The starting design was a nanobody directed at a FlgD Ig-like domain-containing protein from a Gemmatimonadota bacterium.

Target sequence: MREDDPPKGFKLEQNYPNPFNPETRIPFTLDESLFEDGEPPAVSIRIFNILTQYVASPVALRVPGGDRLPVLQMEYPAPGRYEAYWDGRDRNGNLVASGIYLVQMTVGGKKDFIKMFVTK

Starting nanobody: QVQLQESGGGLVQAGGSLRLSCAASGSVSSNDTMGWYRQAPGKQRELVAAITGSGRRIYANSVKGRFTISRDNAANTVYLQMNSLKPEDTAVYYCNVVKSKITDDNFSYWGQGTQVTVSS

The two are predicted to dock like this:
């Protein structure tokens, strides 16, 4: 069993703009290794506020069958670089408070993280 | 574990100044992001200012030009110089540390808060 960081096959990239108000794009990559089994990887991206509460998931951009849907267990068709989009609103449709937000990407039980800054 | 202790709050006339201090202890790194949030009654806790490990300073738009964040890495202390104070700055001010290395959703630590009251 490895305790170090073996290759995950995916990576979150820094959102842009950062800081942002109210919207941002969240780039990420899916490596070919995630597609070796012939099954498309399922991707979840979750955004947490500074109090560690889940606030939203960004929506997929330019994904056949999944465009503009929340990236929650979303199957991606091919390796490559993708972006997700967040309008800065929580699940109730309200703009979130200024602060630091954590983005968590999950694929196959493995996770990657970035920090985002919302400045209103 | 990170422990944070704020000081420097109080009552001040509009147009006045205050300097907040926050001493951090425990497992803190010069690479961590330190900052100040504030919360008025009935409102969400919101970012005031943050300073990253690389020295980047980020301010809420409502305080730009009036507030200055700084840190002393040798003392693990962050400061908030608040000038030209307004009644709308009245809130409890909380010190925060966000860890530079994020391996799970335990990414931020809080102080107890210090009250700032700005009278007209």
């Amino acid at each position: 069993m490895r305790e170090d960081d073996p290759p995950k096959g995916f990576k979150l990239e820094q959102n842009y703009p950062n800081p942002f108000n109210p919207e941002t794009r969240i780039p990420f990559t899916l490596d070919e290794s995630l597609f070796e089994d012939g099954e498309p990887p399922a991707v979840s991206i979750r955004i947490f506020n500074i109090l560690t509460q889940y606030v939203a998931s960004p929506v997929a951009l330019r994904v056949p069958g999944g465009d503009r849907l929340p990236v929650l267990q979303m199957e991606y068709p091919a390796p490559g670089r993708y972006e997700a989009y967040w309008d800065g609103r929580d699940r109730n449709g309200n703009l979130v408070a200024s602060g630091i937000y954590l983005v968590q990407m999950t694929v196959g039980g493995k996770k990657d993280f970035i920090k985002m800054f919302v400045t209103k | 574990q990170v422990q944070l202790q704020e000081s420097g709050g109080g009552l001040v006339q509009a147009g006045g100044s205050l300097r907040l201090s926050c001493a951090a202890s425990g497992s803190v790194s010069s690479n961590d992001t330190m900052g100040w949030y504030r919360q008025a009654p009935g409102k969400q806790r919101e970012l005031v200012a943050a300073i990253t490990g690389s020295g980047r300073r980020i301010y809420a738009n409502s305080v730009k030009g009036r507030f200055t964040i700084s840190r002393d890495n040798a003392a693990n202390t962050v400061y908030l110089q608040m000038n030209s104070l307004k009644p709308e700055d009245t809130a409890v001010y909380y010190c925060n540390v966000v860890k530079s290395k994020i391996t799970d959703d335990n990414f931020s630590y809080w102080g107890q808060g210090t009250q700032v009251t700005v009278s007209s």

All structures and binding outcomes here were computational estimates, and none was measured. Numbering runs sequentially along each chain, without an antibody scheme.

The nanobody sat on a largely hydrophobic surface. Its framework residues Tyr37 and Trp110 joined Asn96, Phe107 and Ser108 of CDR3 around a target loop bearing Ile50. CDR3 also crossed the target's strands, with Val98 on target Ile100 and Ile102 against target Leu102, Phe113 and Lys115. In CDR2, Ile58 rested on target Pro19 and Phe117, while framework Leu47 formed a backbone hydrogen bond with target Ser98.

The first variant combined R56W, V98E, S100E and I102Q. Arg56 had hydrogen-bonded to the backbone of target Asn18, Ser100 had grazed target Lys115, and Val98 and Ile102 had covered the strands. It was predicted to bind much more weakly, and no reliable pose emerged. Putting charged or polar groups over hydrophobic strand residues was one plausible cause.

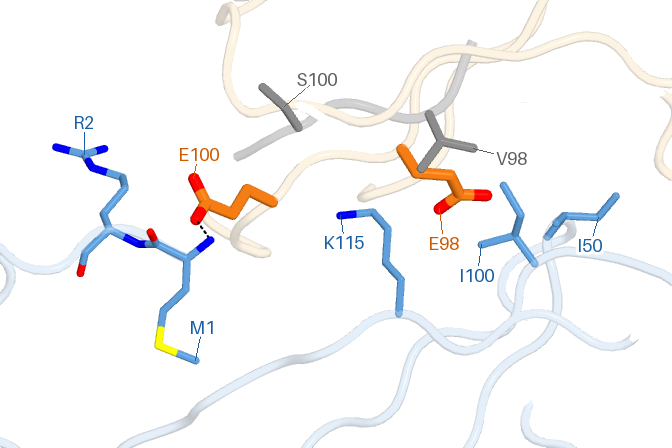
V98E and S100E near target Ile50, Ile100 and Lys115, with old side chains gray, new ones orange and target residues blue. These views use one predicted model apiece and draw its polar contacts as dashes; only those that persist from model to model count as bonds in the text.

Next came T33I, I58L, N96S and V98M. Thr33 had lightly touched target Ile100 and Lys115, while Ile58, Asn96 and Val98 made the contacts described above. Predicted binding was essentially unchanged, so the starting design remained the parent. Ile33 and Met98 packed broadly across the strands, but Ser96 lost target Ile50 and Leu58 lost target Pro19. Gains and losses may have cancelled.

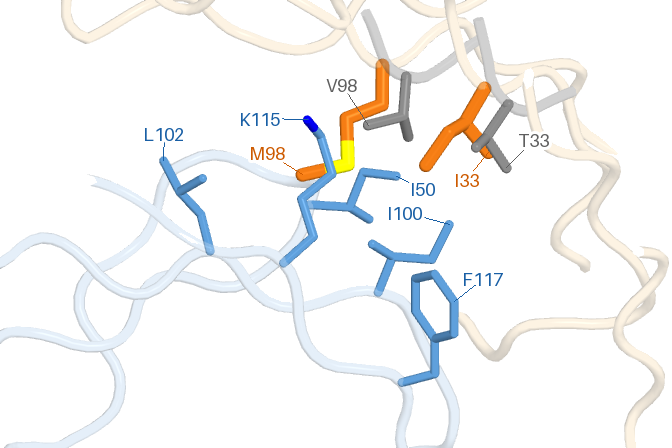
V98M and T33I with target Ile50, Ile100, Leu102, Lys115 and Phe117.

N96F, K99E, T103M and S108M all lay in CDR3. Asn96 and Ser108 had contacted target Ile50, the serine also bonding to its backbone, while Lys99 and Thr103 had brushed target Lys115 and Phe113, respectively. The predicted effect was strongly negative. The variant could not be placed reliably, perhaps because two larger side chains crowded the target loop.

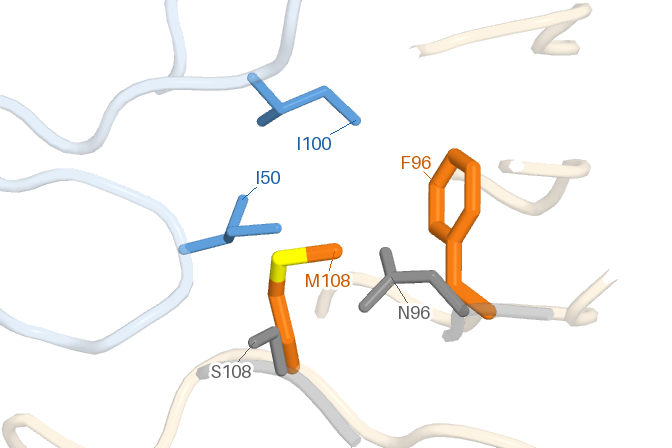
S108M and N96F beside target Ile50 and Ile100.

D105E and S108Y replaced an aspartate that skimmed target Thr52 and that same serine. This pair was predicted to bind far more weakly, with no dependable pose. Since D105E was conservative, suspicion fell on the bulky tyrosine, although it was not tested alone.

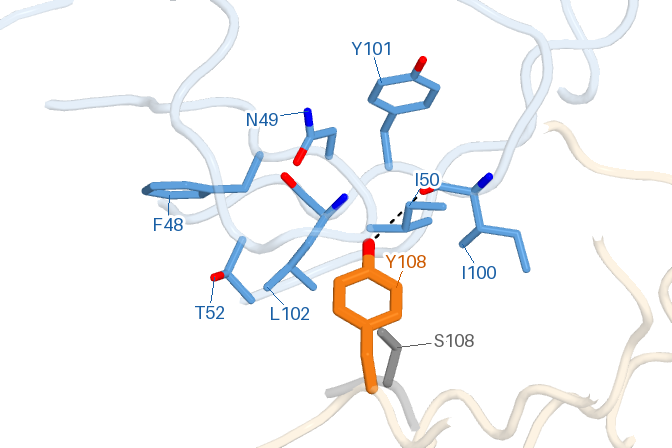
S108Y among target Asn49, Ile50, Thr52 and Leu102.

Another variant carried I58E, S100D, T103A and F107L. Ile58 had lain on target Pro19 and Phe117, and Phe107 on target Ile50, Thr52 and Leu102; the other two made only glancing contacts. Predicted binding fell sharply, and the pose was uncertain. A carboxylate facing a nonpolar patch and the loss of an aromatic ring could each have contributed.

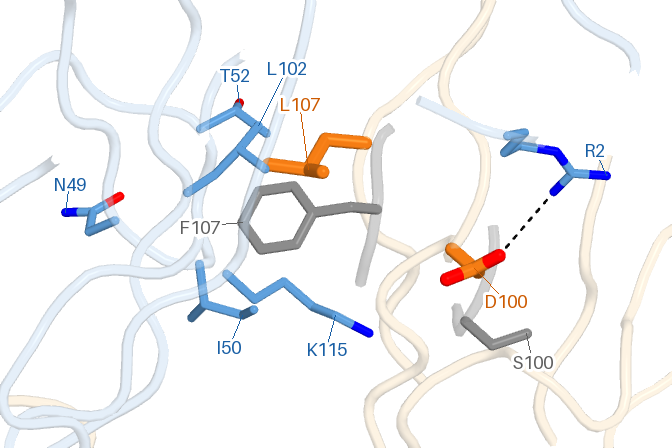
F107L and S100D with target Ile50, Thr52, Leu102 and Lys115.

I58L was then paired with D104R, changing the isoleucine on target Pro19 and Phe117 and an aspartate at the edge of target Phe113. The variant was predicted to bind more tightly and became the parent. Leu58 lay on target Phe117, Arg104 remained peripheral, and binder Lys99 gained a backbone hydrogen bond to target Lys115, while Phe107 left target Thr52. A small CDR3 rearrangement may have helped, but neither substitution could be credited alone.

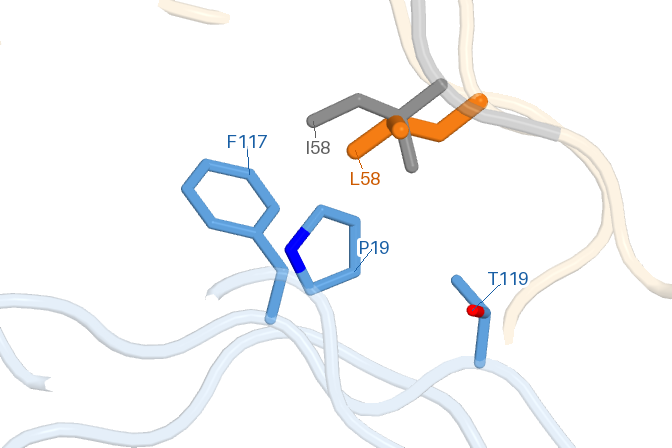
I58L beside target Pro19, Phe117 and Thr119.

I102L, R104N, F107N and S108T followed. In the new parent, Ile102 touched target Leu102, Phe113 and Ile114, and Arg104 grazed target Phe113. Phe107 lay against target Ile50, Ile100, Tyr101 and Leu102, with Ser108 still bonded to the loop. The predicted effect was large and negative, leaving no credible pose. Exchanging the well-packed phenylalanine for a small amide seemed the likeliest cause.

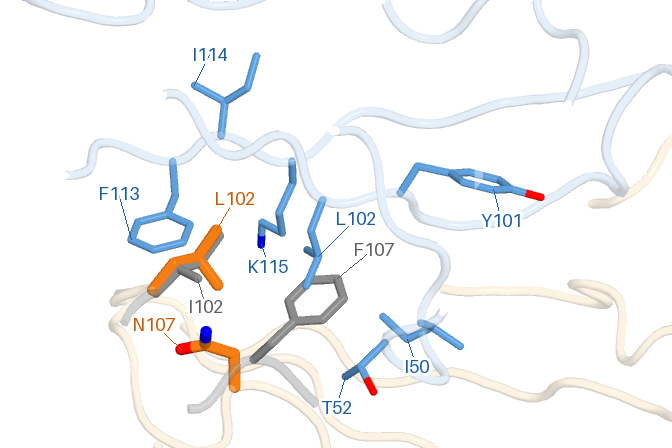
I102L and F107N with target Ile50, Tyr101, Leu102, Phe113 and Ile114.

L58Q and R104N altered the leucine on target Phe117 and the arginine near target Phe113. Much weaker binding was predicted, without a trustworthy pose. Glutamine probably suited the nonpolar patch poorly, as glutamate may have earlier, although removing the arginine could also have mattered.

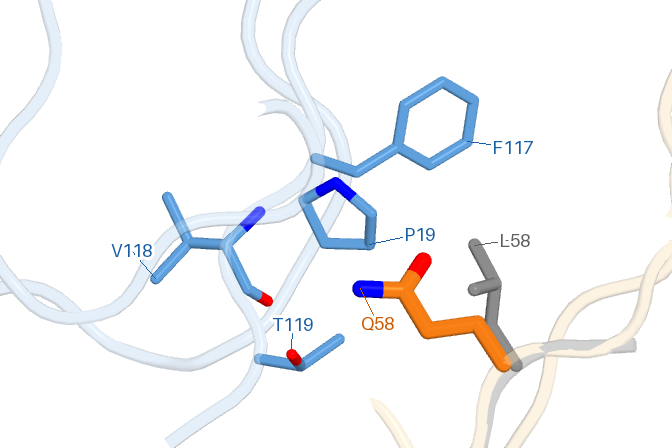
L58Q laid onto the parent's pose, near target Pro19, Phe117 and Thr119.

L58I, V98L, K101R and R104D restored two starting residues and changed two others. Val98 had contacted target Ile100 and Lys115, Lys101 had no stable partner, and Leu58 and Arg104 had faced target Phe117 and Phe113. The variant was predicted to bind much more weakly than the parent. Leu98 reached target Ile50, but Phe107 lost that contact, Arg56 left target Pro19, and the Lys99 hydrogen bond disappeared. The larger leucine may have displaced Phe107.

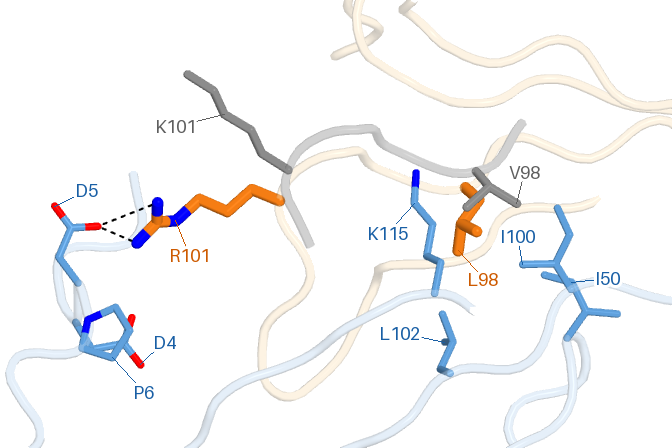
V98L and K101R with target Asp4, Asp5, Ile50, Ile100 and Lys115.

L58I, V98L and R104D were also tried without K101R, starting from the same contacts. The predicted effect was strongly negative. Leu98 again reached target Ile50 and the same parent contacts vanished, so K101R was not needed for the decline. Leucine's effect remained entangled with the reversions, and size alone was an incomplete explanation, since methionine had been tolerated here in another combination.

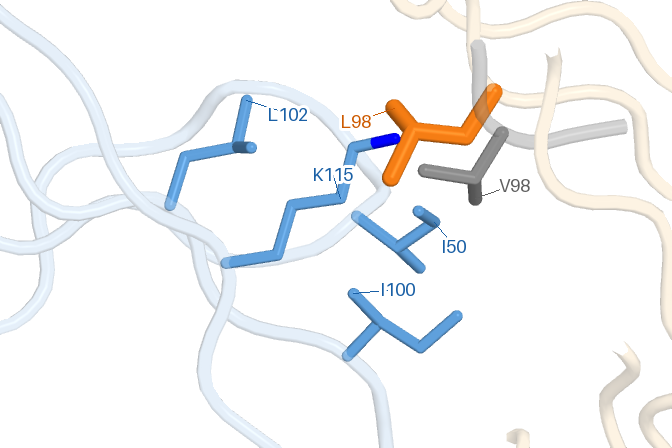
V98L among target Ile50, Ile100, Leu102 and Lys115.

V98T, I102L and S108P changed two residues lying on the target's strands and the serine bonded to target Ile50. This variant was predicted to bind more weakly. Thr98 hydrogen-bonded to target Lys115, binder Leu102 also reached that lysine, and Pro108 kept the loop packing without the serine's bond. Elsewhere, Leu47 and Lys99 lost their backbone hydrogen bonds and Asn61 left target Lys120, possibly outweighing the gains.

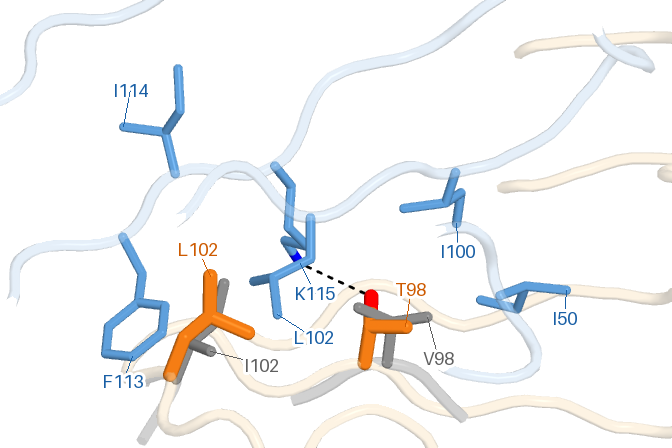
I102L and V98T with target Ile100, Leu102, Phe113 and Lys115.

The next set was L58A, N96L and S108T. Leu58 had covered target Phe117, and the other two had flanked target Ile50. Predicted binding weakened greatly. All three replacements kept those partners, but the hydrogen bonds from positions 108 and 47 were lost, and Tyr37 left target Gly99. Alanine probably buried less of the phenylalanine, though the contacts did not clearly explain so large a drop.

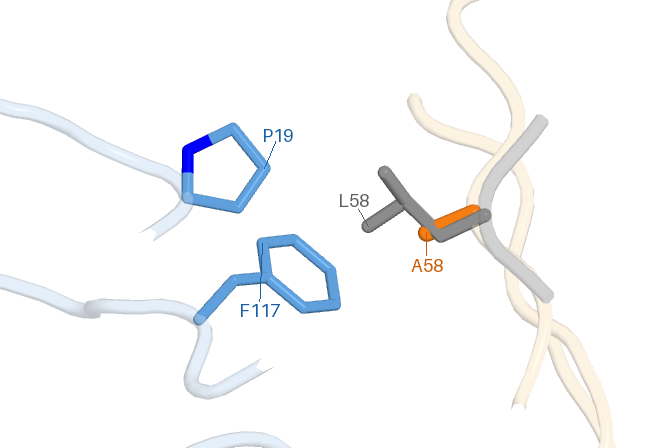
L58A beside target Pro19 and Phe117.

A50I and S54G were combined with I102L and S108P. Binder Ala50 and Ser54 had made no consistent target contact, whereas Ile102 lay on the strands and Ser108 on the loop. The predicted effect was positive, and all four were carried forward. The new binder Ile50 reached target Ile100 and Phe117, Gly54 stayed free, and Leu102 and Pro108 packed as in their earlier pairing. Leu58 gained target Thr119, though the Leu47 bond was again lost. Filling unused hydrophobic space from position 50 was an attractive explanation, but this variant also differed from the earlier one by carrying Gly54 and retaining Val98.

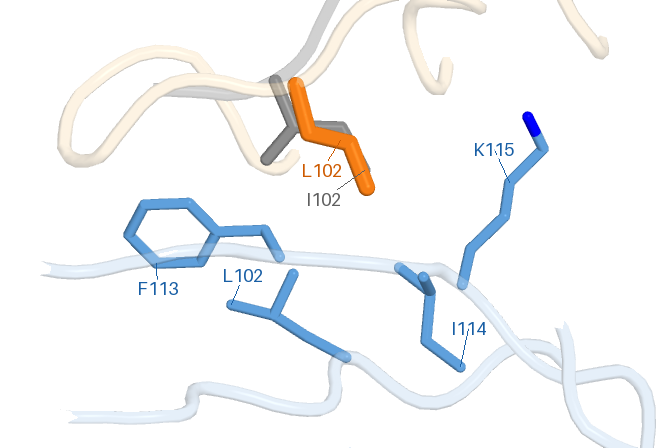
I102L against target Leu102, Phe113, Ile114 and Lys115.

R56I and R104G removed arginines that now rested on target Pro19 and Phe113, respectively. Weaker binding was predicted. Ile56 found no lasting partner, Gly104 only brushed the phenylalanine, and Tyr37 lost its hydrogen bond to the backbone of target Ile100. The long arginine side chains may have supplied useful packing at the rim.

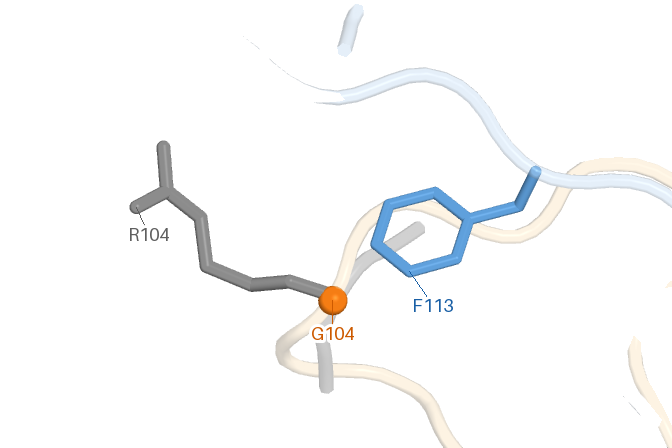
R104G beside target Phe113.

V98P, L102F and F107I changed the central CDR3 contacts. Val98 had touched target Ile100 and Lys115, binder Leu102 had spanned both strands, and Phe107 had met target Ile50, Ile100 and Leu102. The variant was predicted to bind far more weakly and had no convincing pose. Proline may have distorted the backbone, or the other replacements may have fitted poorly despite being hydrophobic.

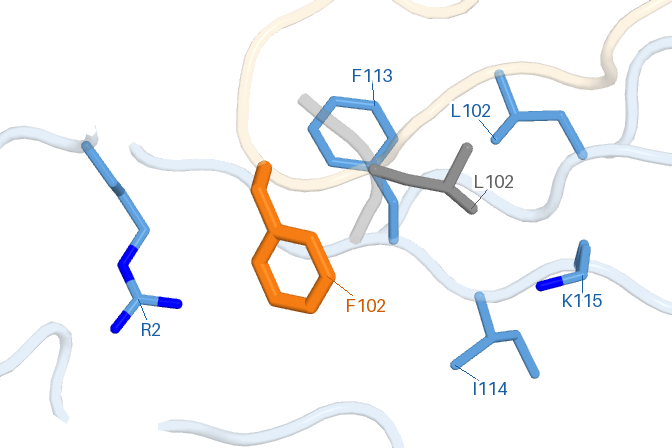
L102F laid onto the parent's pose, near target Leu102, Phe113 and Lys115.

T33R, N96D and F107Q came next. Thr33 had skimmed target Ile100, Lys115 and Phe117, while Asn96 and Phe107 had both met target Ile50. A strongly negative effect was predicted, with the placement unresolved. Burying new charges was probably costly, and glutamine, like asparagine before it, was an unlikely substitute for the aromatic ring.

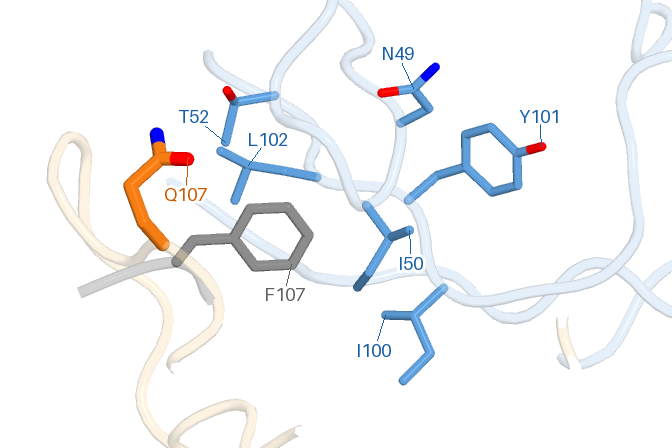
F107Q laid onto the parent's pose, near target Ile50, Ile100 and Leu102.

N31I, V98T and K101R were made together. Asn31 had no regular partner, Val98 lay on target Ile100 and Lys115, and Lys101 grazed target Arg2. This variant was predicted to bind more tightly and replaced the parent. Target Lys115 now received a hydrogen bond from Thr98, a backbone hydrogen bond from Lys99 and a salt bridge from Asp32. Arg101 bonded to the backbone of target Met1, while Ile31 stayed off the interface. The polar network plausibly helped, but V98T and K101R had each appeared in unfavorable combinations, so any benefit might depend on context.

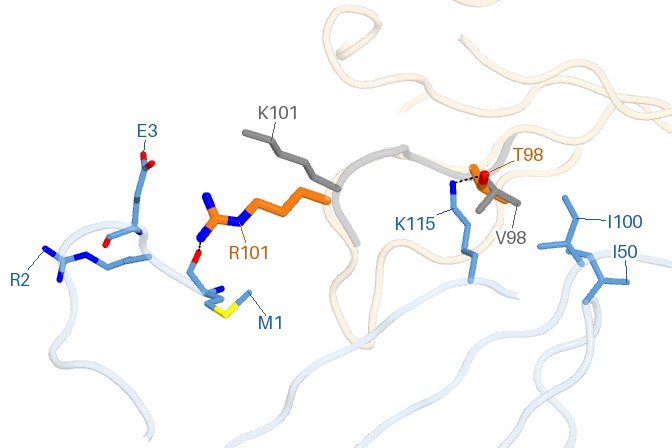
V98T and K101R with target Met1, Arg2, Ile100 and Lys115.

I50A and R56G shortened the CDR2 side chains resting on target Ile100 and Pro19, respectively. The predicted effect was markedly negative. Neither replacement held a target contact, the Asp32 salt bridge disappeared, and Phe107 left target Ile100. This suggested that CDR2 packing also helped position the other loops.

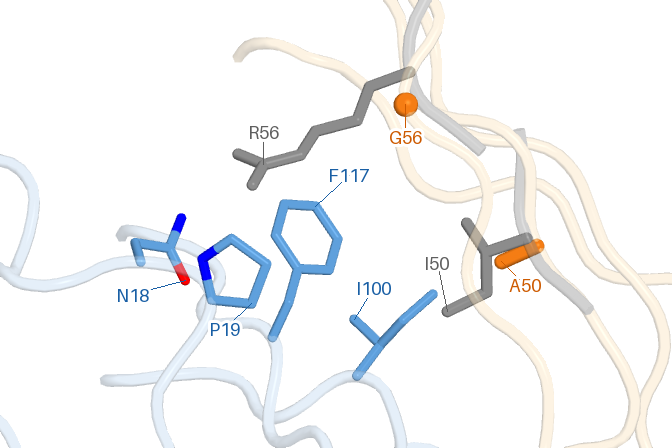
I50A and R56G near target Asn18, Pro19, Ile100 and Phe117.

R101P, L102I and T103S altered consecutive binder residues. Arg101 had bonded to target Met1, Leu102 had bridged the strands, and Thr103 had lightly touched target Met1 and Phe113. The variant was predicted to bind much more weakly, and no reliable pose was found. Proline might have reshaped CDR3; isoleucine seemed less suspect, having occupied position 102 in earlier parents.

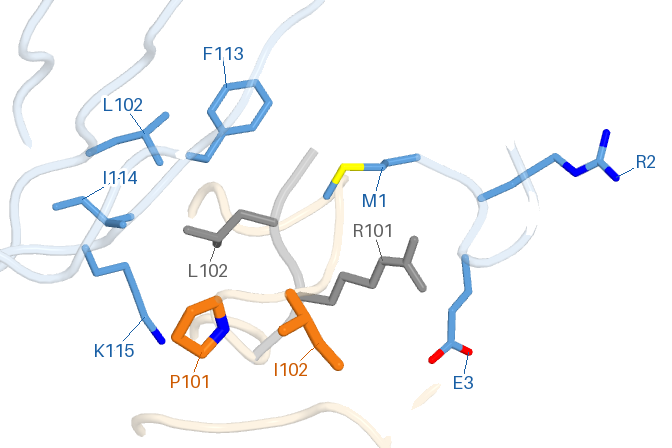
L102I and R101P laid onto the parent's pose, near target Met1, Leu102, Phe113 and Lys115.

The best design overall therefore carried N31I, A50I, S54G, I58L, V98T, K101R, I102L, D104R and S108P, and was predicted to bind much more tightly than the start.

Final nanobody: QVQLQESGGGLVQAGGSLRLSCAASGSVSSIDTMGWYRQAPGKQRELVAIITGGGRRLYANSVKGRFTISRDNAANTVYLQMNSLKPEDTAVYYCNVTKSRLTRDNFPYWGQGTQVTVSS

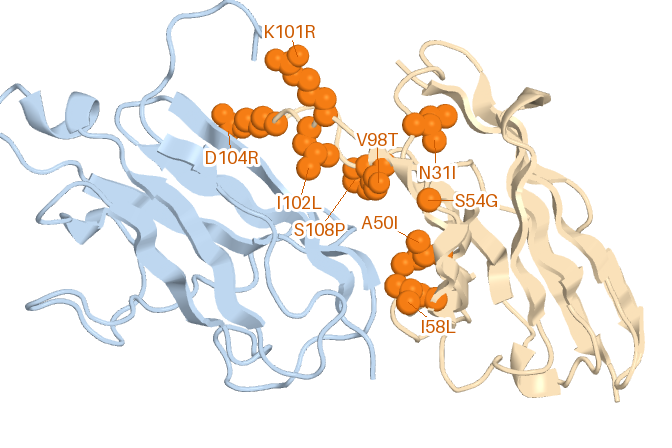
The whole final complex, with the target pale blue, the binder pale orange and side chains that differ from the start as orange spheres.

Taken together, the predictions favored a binder that enclosed target Ile50 with aromatic Tyr37, Phe107 and Trp110 and compact residues at 96 and 108: asparagine at the former, serine or proline at the latter. They favored aliphatic side chains across the strands, with binder Ile50 on target Ile100, Leu58 on target Pro19 and Phe117, and binder Leu102 on target Leu102 and Phe113. In the best model, target Lys115 had polar partners in Asp32, Thr98 and the Lys99 backbone, while arginines at 56, 101 and 104 lined the rim.

The predictions disfavored combinations that put polar residues at 58, removed the ring at 107, added bulk at 96 or 108, trimmed CDR2 side chains at 50 and 56, or introduced proline at 98 or 101. Because substitutions came in groups, these preferences were better supported as a pattern than as rules for single positions.